# A nanobody against a DUF6922 domain-containing protein

The nanobody covered a surface of the DUF6922 domain-containing protein where helices and loops met. Aromatic side chains lay among charged and polar ones, and the target's hydrophobic C-terminal tail formed part of the site. The structures and binding effects described here are believable, but all were computed and none was measured.

Target sequence: MDSQTQIPEKFKKFFWDIEFEDLDIQRHKAFIITRLLNFGDQDCIKWLFSTYSKGEIKDVVKNSRSLLKKPARFWQLYFDLKEDEMRCFEVFKKMEGMFPF

Starting nanobody: QLQLVESGGGLVQPGGSLRLSCAASGFTILRSMMAWVRQPHGKGLEYIATIVPGLGLTYYSDSVKGRFTISRDNAKNTLYLQMNSLKPEDTAMYYCARLYFDEEIRLSYKGQGTQVTVSS

Folding the sequences together gives this model.
């Protein structure tokens, strides 16, 4: 019954800097979504959309200040968003020359 | 407790090569997102390269792509930057840095730097 509250073990590699077993799908939603949108493979993306609503994921895309440049462009197009609807583009302008990726 | 010590800079002719080193203490490079940044005299910091732990992914700025290579030696807890085909525009103070991007991408720590000067 509660097994769906766990991130699949095969995704542990994307969470190199924390105790993977401490992640909670509900409490750490924004962190998990952002991390997997940045670094996840196709299996991660399928899992994300099966676990969180499209609206929840879109909200993270709009409000995240830590999306990487290439993922940000991909999800911008996927959700049909303008740059001024995504907070990460404000960070890119502020950090121009620091983080071109 | 956290320290980053850069070395390997110097004076080199255009077209030359240098290898920079960054010895880390107080944390493990293997579990940290690490970068090289540089600061030309009188200018702001410029991003050069990033290595993502656990995944082996590397990223480069367009100004150095194809010429510079970021790498690490986990046993020595040391980050490297191999710089080839150096240009006068590469003249700068070079820093290695530990990055976080939990809520926002930010530089969490950097060393004192090593000077690279490319001049005929």
């Amino acid at each position: 019954m509660d097994s769906q509250t766990q991130i699949p073990e095969k995704f542990k590699k994307f969470f190199w800097d924390i105790e993977f077993e401490d992640l909670d799908i509900q409490r750490h939603k924004a962190f998990i979504i952002t991390r997997l949108l940045n670094f996840g493979d196709q299996d991660c993306i399928k899992w994300l959309f099966s676990t969180y609503s499209k609206g929840e994921i879109k909200d993270v895309v709009k409000n995240s200040r830590s999306l990487l440049k290439k993922p940000a462009r991909f999800w911008q197009l996927y959700f049909d968003l303008k740059e001024d609807e995504m907070r990460c583009f404000e960070v890119f302008k502020k950090m121009e020359g620091m983080f071109p990726f | 407790q956290l320290q980053l010590v850069e070395s390997g800079g110097g004076l080199v002719q255009p077209g030359g090569s240098l290898r920079l080193s960054c010895a880390a203490s107080g944390f493990t490079i293997l579990r940290s997102m690490m970068a090289w940044v540089r600061q030309p005299h009188g200018k702001g910091l410029e991003y050069i390269a990033t290595i993502v732990p656990g995944l082996g992914l590397t990223y480069y700025s367009d100004s150095v792509k194809g010429r510079f290579t970021i790498s690490r030696d986990n046993a020595k807890n040391t980050l490297y930057l191999q710089m080839n085909s150096l240009k006068p525009e590469d003249t700068a103070m070079y820093y290695c840095a530990r990055l976080y991007f939990d809520e926002e991408i930010r530089l969490s720590y950097k060393g004192q730097g090593t000077q690279v000067t490319v001049s005929s």

Numbering runs sequentially along each chain, without an antibody scheme. At the start, the binder's CDR2 loop met target K13, F14, W16 and F39, its CDR3 reached target R65 and S66, and its framework lay against the tail, target M98 to F101. Each round was built on, and compared with, the parent sequence, meaning the best design up to that point.

## CDR2 and the middle of CDR3

Round 1 tried V52F, and the modelled interaction got much weaker. The valine had rested against target W16 and F39, whereas the mutant could not be placed reliably. A phenyl ring may have been too large for that space.

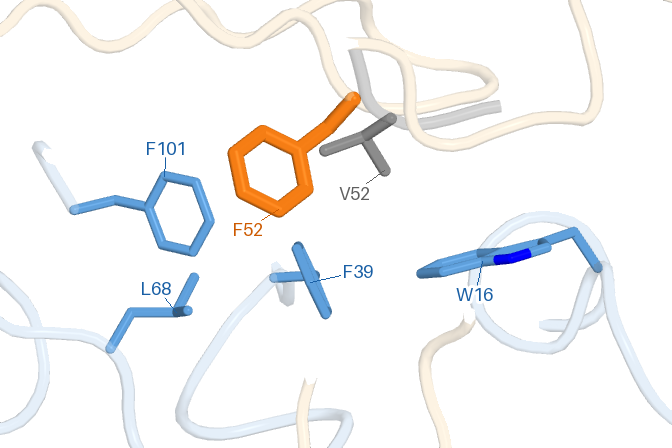
V52F with target W16, F39, L68 and F101, showing the old side chain in gray, the new one in orange and target residues in blue. Dashes in these pictures mark polar contacts in a single prediction; the description keeps to bonds found in a majority of the models.

Round 2 tried F101I/D102Y, which strengthened the modelled interaction and became the parent sequence. Binder position 101 traded contact with target F39 for L68. At 102, the backbone hydrogen bond to target S66 survived, while the tyrosine added packing against target D17 and F31 and a hydrogen bond to D17. A ring bearing a hydroxyl plausibly suited this aromatic and acidic patch better than a negative charge, although this round could not separate the two mutations.

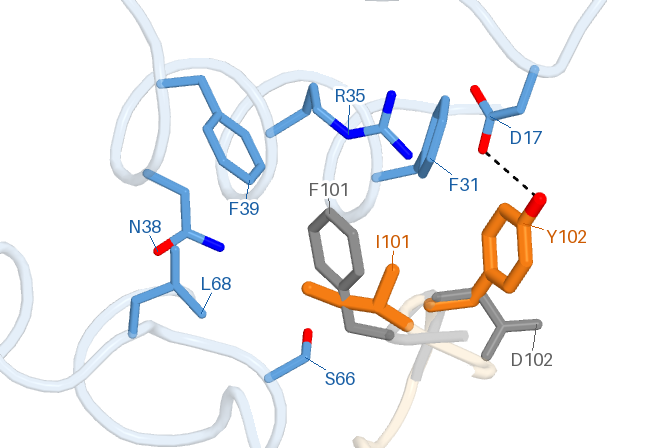
F101I/D102Y with target D17, F31, F39, S66 and L68.

With I101F/Y102V in round 3, the modelled interaction got weaker. The phenylalanine touched target F39, L68 and F101, but the valine only grazed target S66 and lost D17 and F31. The new packing apparently could not make up for the missing tyrosine.

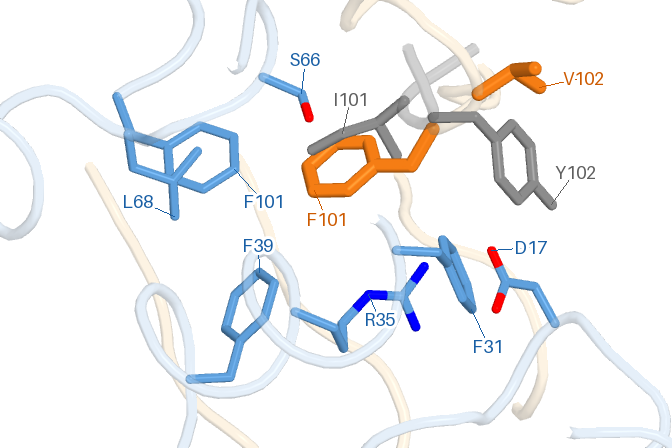
I101F/Y102V with target D17, F31, F39, L68 and F101.

## CDR1, CDR2 and the surface around target W16

Round 4 brought R31I/P53L and a much weaker modelled interaction. Binder R31 had formed a salt bridge with target E19 and a hydrogen bond to the backbone of target I18. Isoleucine, capable of neither, merely brushed target W16 and D17. The leucine lost the proline's contact with target W16. Elsewhere, binder Y102 let go of target D17, and binder L45 of target M98. Either mutation, or both, could have been responsible.

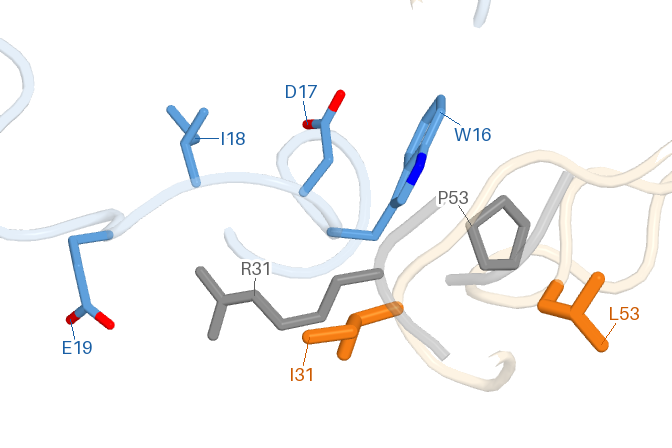
R31I/P53L with target W16, D17, I18 and E19.

In round 5, V52L/Y59S made the modelled interaction far weaker. Binder V52 had sat against target W16 and F39, and binder Y59 against target F101. No dependable binding arrangement emerged for the mutant, so crowding at 52 and loss of aromatic packing at 59 both remained possible causes.

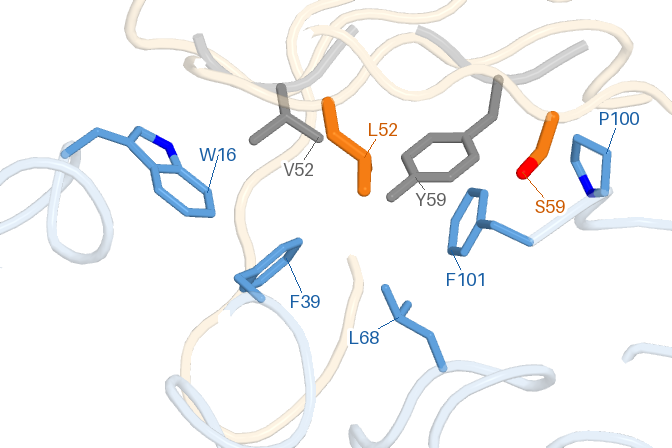
V52L/Y59S with target W16, F39, P100 and F101.

## The C-terminal side of CDR3

Round 6, I105L, left the modelled interaction about as strong as before. The isoleucine had touched target S66, M95 and F99. Leucine instead met target L68 and made a backbone-to-backbone hydrogen bond with target R65, while binder E104 gained a salt bridge to R65 and packing against target R65 and V91. The exchange seemed to balance out, and I105 stayed.

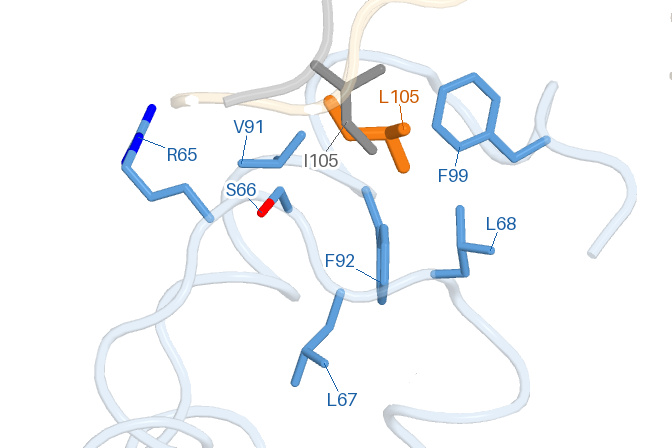
I105L with target R65, S66, L68, V91 and F99.

Round 7, L107I, made the modelled interaction stronger and was carried forward. Neither side chain held a lasting contact with the target. Elsewhere, binder R31 gained a hydrogen bond to the backbone of target W16, binder L99 met target F101, and binder L45 lost target M98. Branching closer to the backbone may have adjusted CDR3, but the contacts offered no direct explanation.

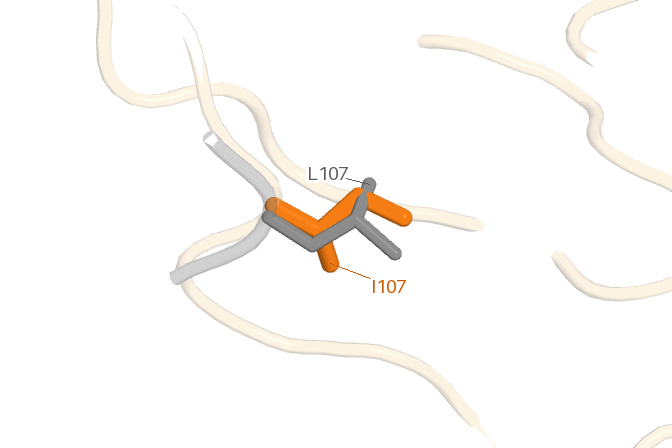
L107I, with no target residue near enough to draw.

## CDR2 and CDR3 around target F39 and F31

The modelled interaction got weaker with L55Y in round 8. Leucine had nestled against target K13, F14 and F39. Tyrosine kept the first two and hydrogen-bonded to K13, but lost F39, while binder L99 lost target F101. The new hydrogen bond was probably worth less than the hydrophobic packing given up.

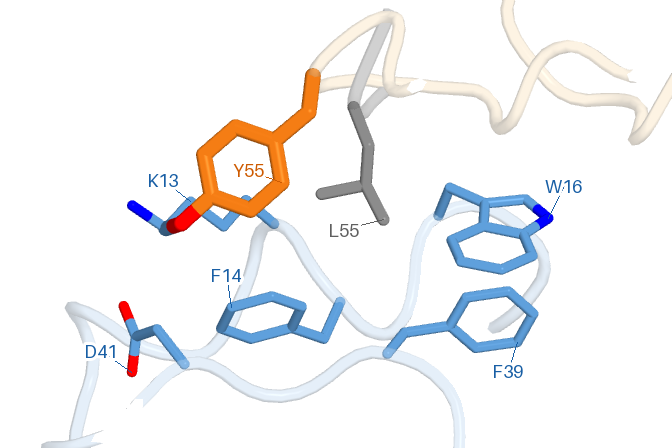
L55Y with target K13, F14, W16 and F39.

Round 9 combined Y102D/S108D, and the modelled interaction became much weaker. Aspartate at 102 kept only the backbone hydrogen bond to target S66, giving up target D17 and F31, and binder M33 lost target F39. Binder position 108 had no persistent contact before or after. Added negative charge might have hurt, particularly near target D17.

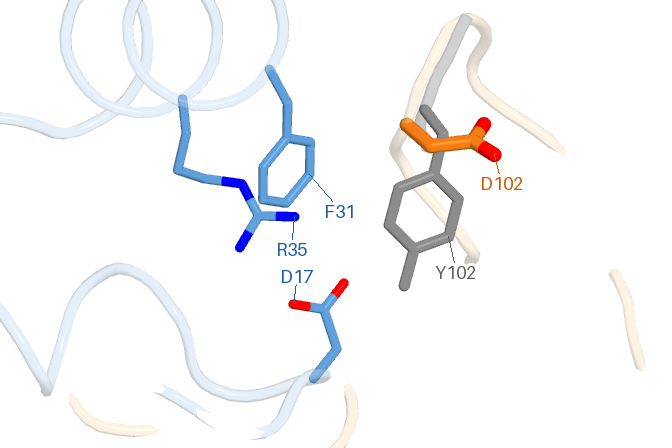
Y102D with target D17, F31 and R35.

P53M, in round 10, made little difference to the modelled interaction and was not kept. Methionine lost the proline's contact with target W16, and binder M33 lost target F39. Binder L55 picked up W16, however, which may have compensated.

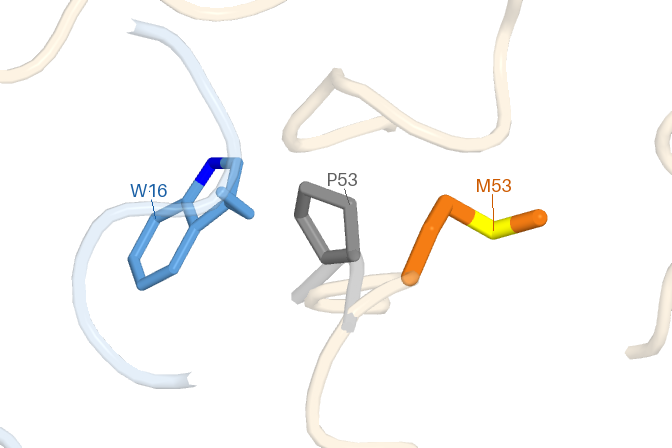
P53M with target W16.

Round 11 tested I101F alone, and the modelled interaction held about level. Isoleucine had only skimmed target R35, while phenylalanine lay against target F39, S66 and L68. Binder L55 gained target W16, but binder M33 lost target F39 and binder L99 lost target F101. The parent sequence kept I101, though this tie suggested that D102Y had driven the gain in round 2.

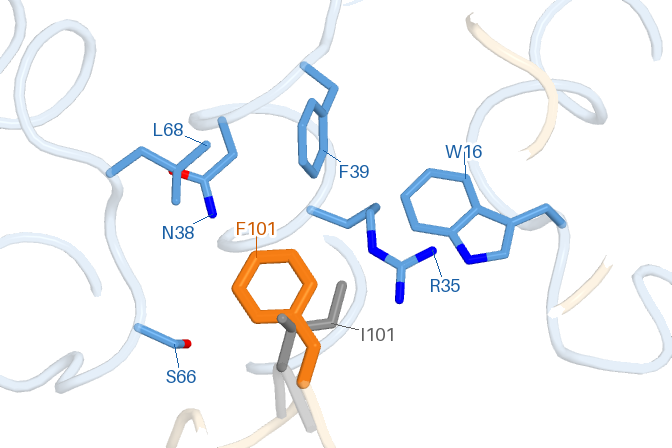
I101F with target R35, F39, S66 and L68.

Round 12 tested Y102D alone, and the modelled interaction got weaker. Contact with target D17 and F31 vanished again, while the backbone bond to target S66 remained and binder I101 gained a backbone hydrogen bond to target R35. This isolated the value of the tyrosine. Because round 9 had fallen further, S108D probably carried its own cost there.

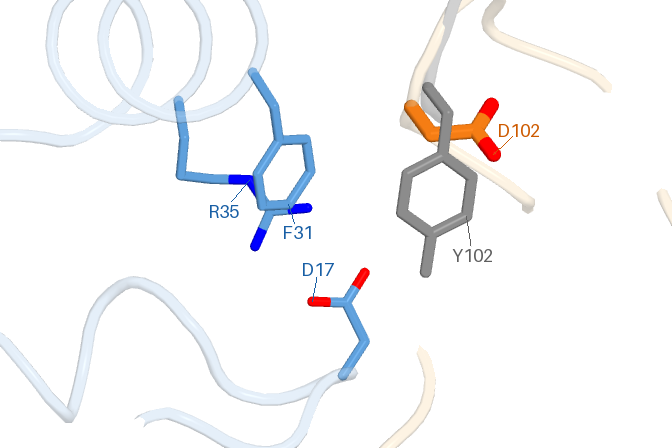
Y102D beside target D17, F31 and R35.

In round 13, M33W/L55Y gave a far weaker modelled interaction. Binder M33 had spanned target F39 and F101, and binder L55 had covered target K13, F14 and F39. The mutant's placement was too uncertain to read. Since L55Y alone had cost less, the bulky tryptophan likely added to the damage.

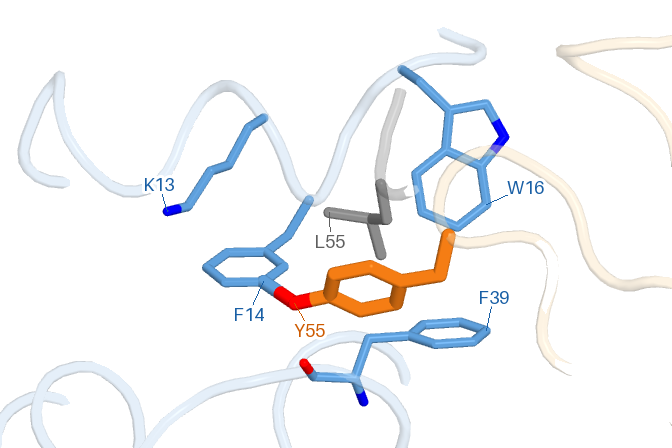
L55Y beside target K13, F14, W16 and F39.

## CDR3 beside target R65

After E103Y in round 14, the modelled interaction was essentially unchanged, and the parent sequence stayed. Both side chains made only glancing contact with target R65 and S66, consistent with a tolerant position at the rim. Binder I101 gained a backbone hydrogen bond to target R35, while binder Y102 lost target D17 and binder L99 lost target F101, so neither lost contact appeared indispensable.

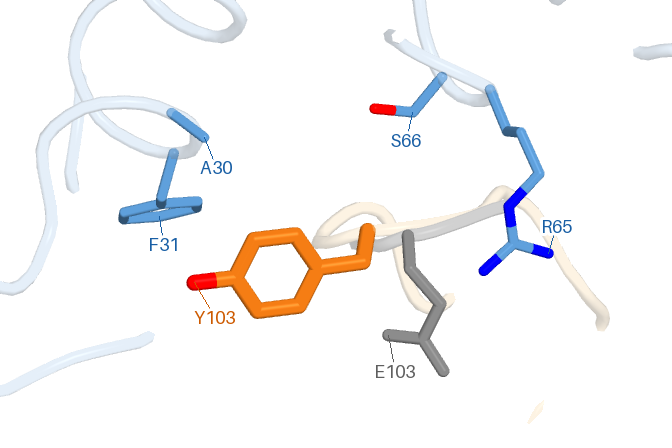
E103Y with target F31, R65 and S66.

After E104Y in round 15, the modelled interaction was weaker. Glutamate had formed a salt bridge with target R65, and tyrosine simply leaned on that arginine, suggesting that the charge mattered. Binder R31 also lost its bond to the backbone of target W16, and binder M33 and L99 lost target F39 and F101, respectively.

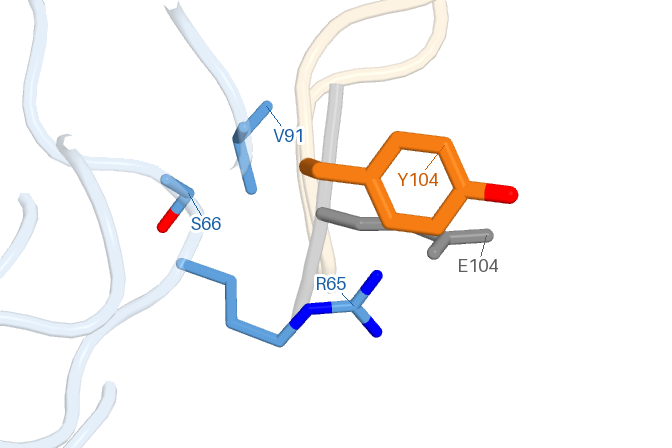
E104Y with target R65, S66 and V91.

## The CDR loops along target W16, D17 and F39

Round 16 introduced L57Q/I101W, which weakened the modelled interaction. Glutamine hydrogen-bonded to the backbone of target F39, where leucine had made no stable contact. Tryptophan turned a light touch on target R35 into packing against target T34, R35, F39 and S66, plus a hydrogen bond to the S66 backbone. Yet binder Y102 lost target D17, and binder L99 lost target F101. The large ring may have displaced its neighbours, though the glutamine's effect could not be separated.

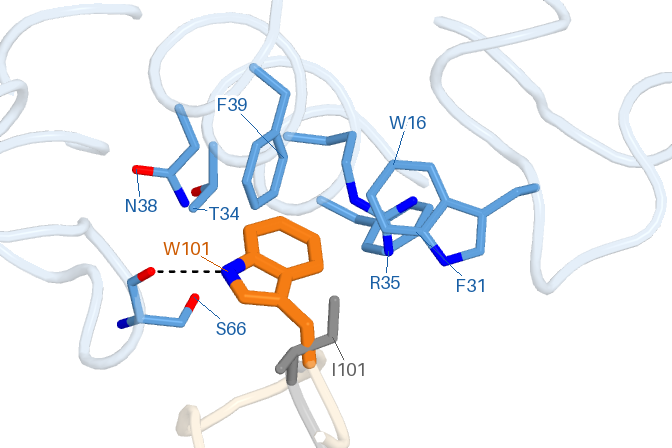
I101W with target T34, R35, F39 and S66.

Round 17 introduced G54N, and the modelled interaction got stronger, so it joined the parent sequence. Glycine had made no lasting contact, whereas asparagine lay against target W16. Binder M33 also reached W16, binder L45 regained target M98, and binder Y47 formed a backbone-to-backbone hydrogen bond with target G97. A modest side chain plausibly helped enclose the tryptophan and settle the framework against the tail.

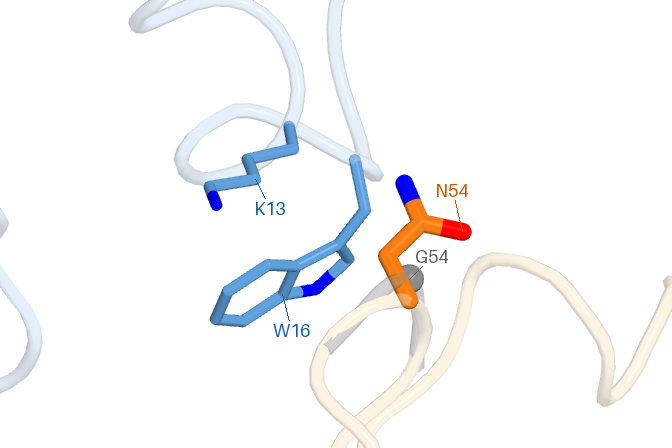
G54N with target K13 and W16.

Y102I/E104Y, in round 18, produced a weaker modelled interaction. Isoleucine kept target F31 and the backbone bond to target S66 but lost target D17, having no hydroxyl to offer. At 104, packing again replaced the salt bridge to target R65. Binder I101 gained target R35 and F39, but binder N54 and L55 lost target W16, and binder L99 lost target F101. E104Y had already hurt alone, so the share due to Y102I was unclear.

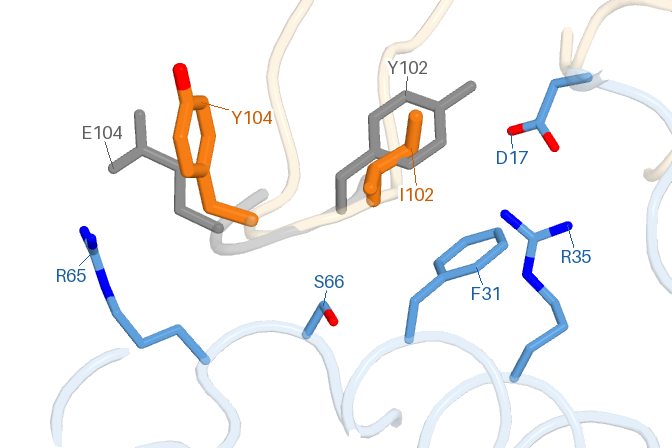
Y102I/E104Y with target D17, F31, R65 and S66.

Round 19 tried T28S, and the modelled interaction stayed about the same. Neither residue engaged the target steadily, which probably explained why removing a methyl group mattered so little. The mutation was not kept.

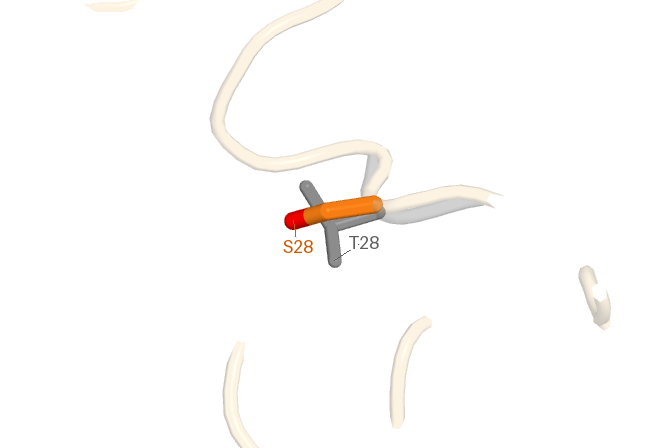
T28S, with no target residue close enough to show.

## The whole interface

The best design came from round 17 and carried G54N/F101I/D102Y/L107I. Its modelled interaction was much stronger than the starting nanobody's, and its interface was predicted with confidence.

Final nanobody: QLQLVESGGGLVQPGGSLRLSCAASGFTILRSMMAWVRQPHGKGLEYIATIVPNLGLTYYSDSVKGRFTISRDNAKNTLYLQMNSLKPEDTAMYYCARLYIYEEIRISYKGQGTQVTVSS

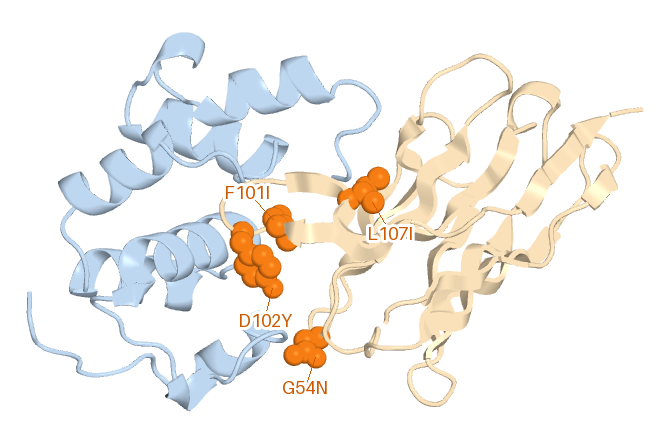
The final complex, with the target in pale blue, the binder in pale orange and side chains that differ from the start as orange spheres.

The predictions favored a close fit around target W16 and F39, supplied by binder M33, a small V52, N54 in place of glycine, and an aliphatic L55. In CDR3 they favored tyrosine at 102 against target D17 and F31, a negative charge at 104 opposite target R65, and isoleucine at 107, probably for an indirect reason. Binder R31 donated a hydrogen bond to the backbone of target I18, and binder L45, Y47, T50, Y59, L99 and I105 held the target's tail, although most of these were never tested singly.

Binder positions 28, 53, 101, 103 and 105 tolerated the single substitutions tried. The predictions argued against extra bulk at 52 and probably 33, tyrosine at 55 or 104, and aspartate at 102 and possibly 108. Overall, they favored side chains that added contact while preserving the fit around the target's aromatic residues.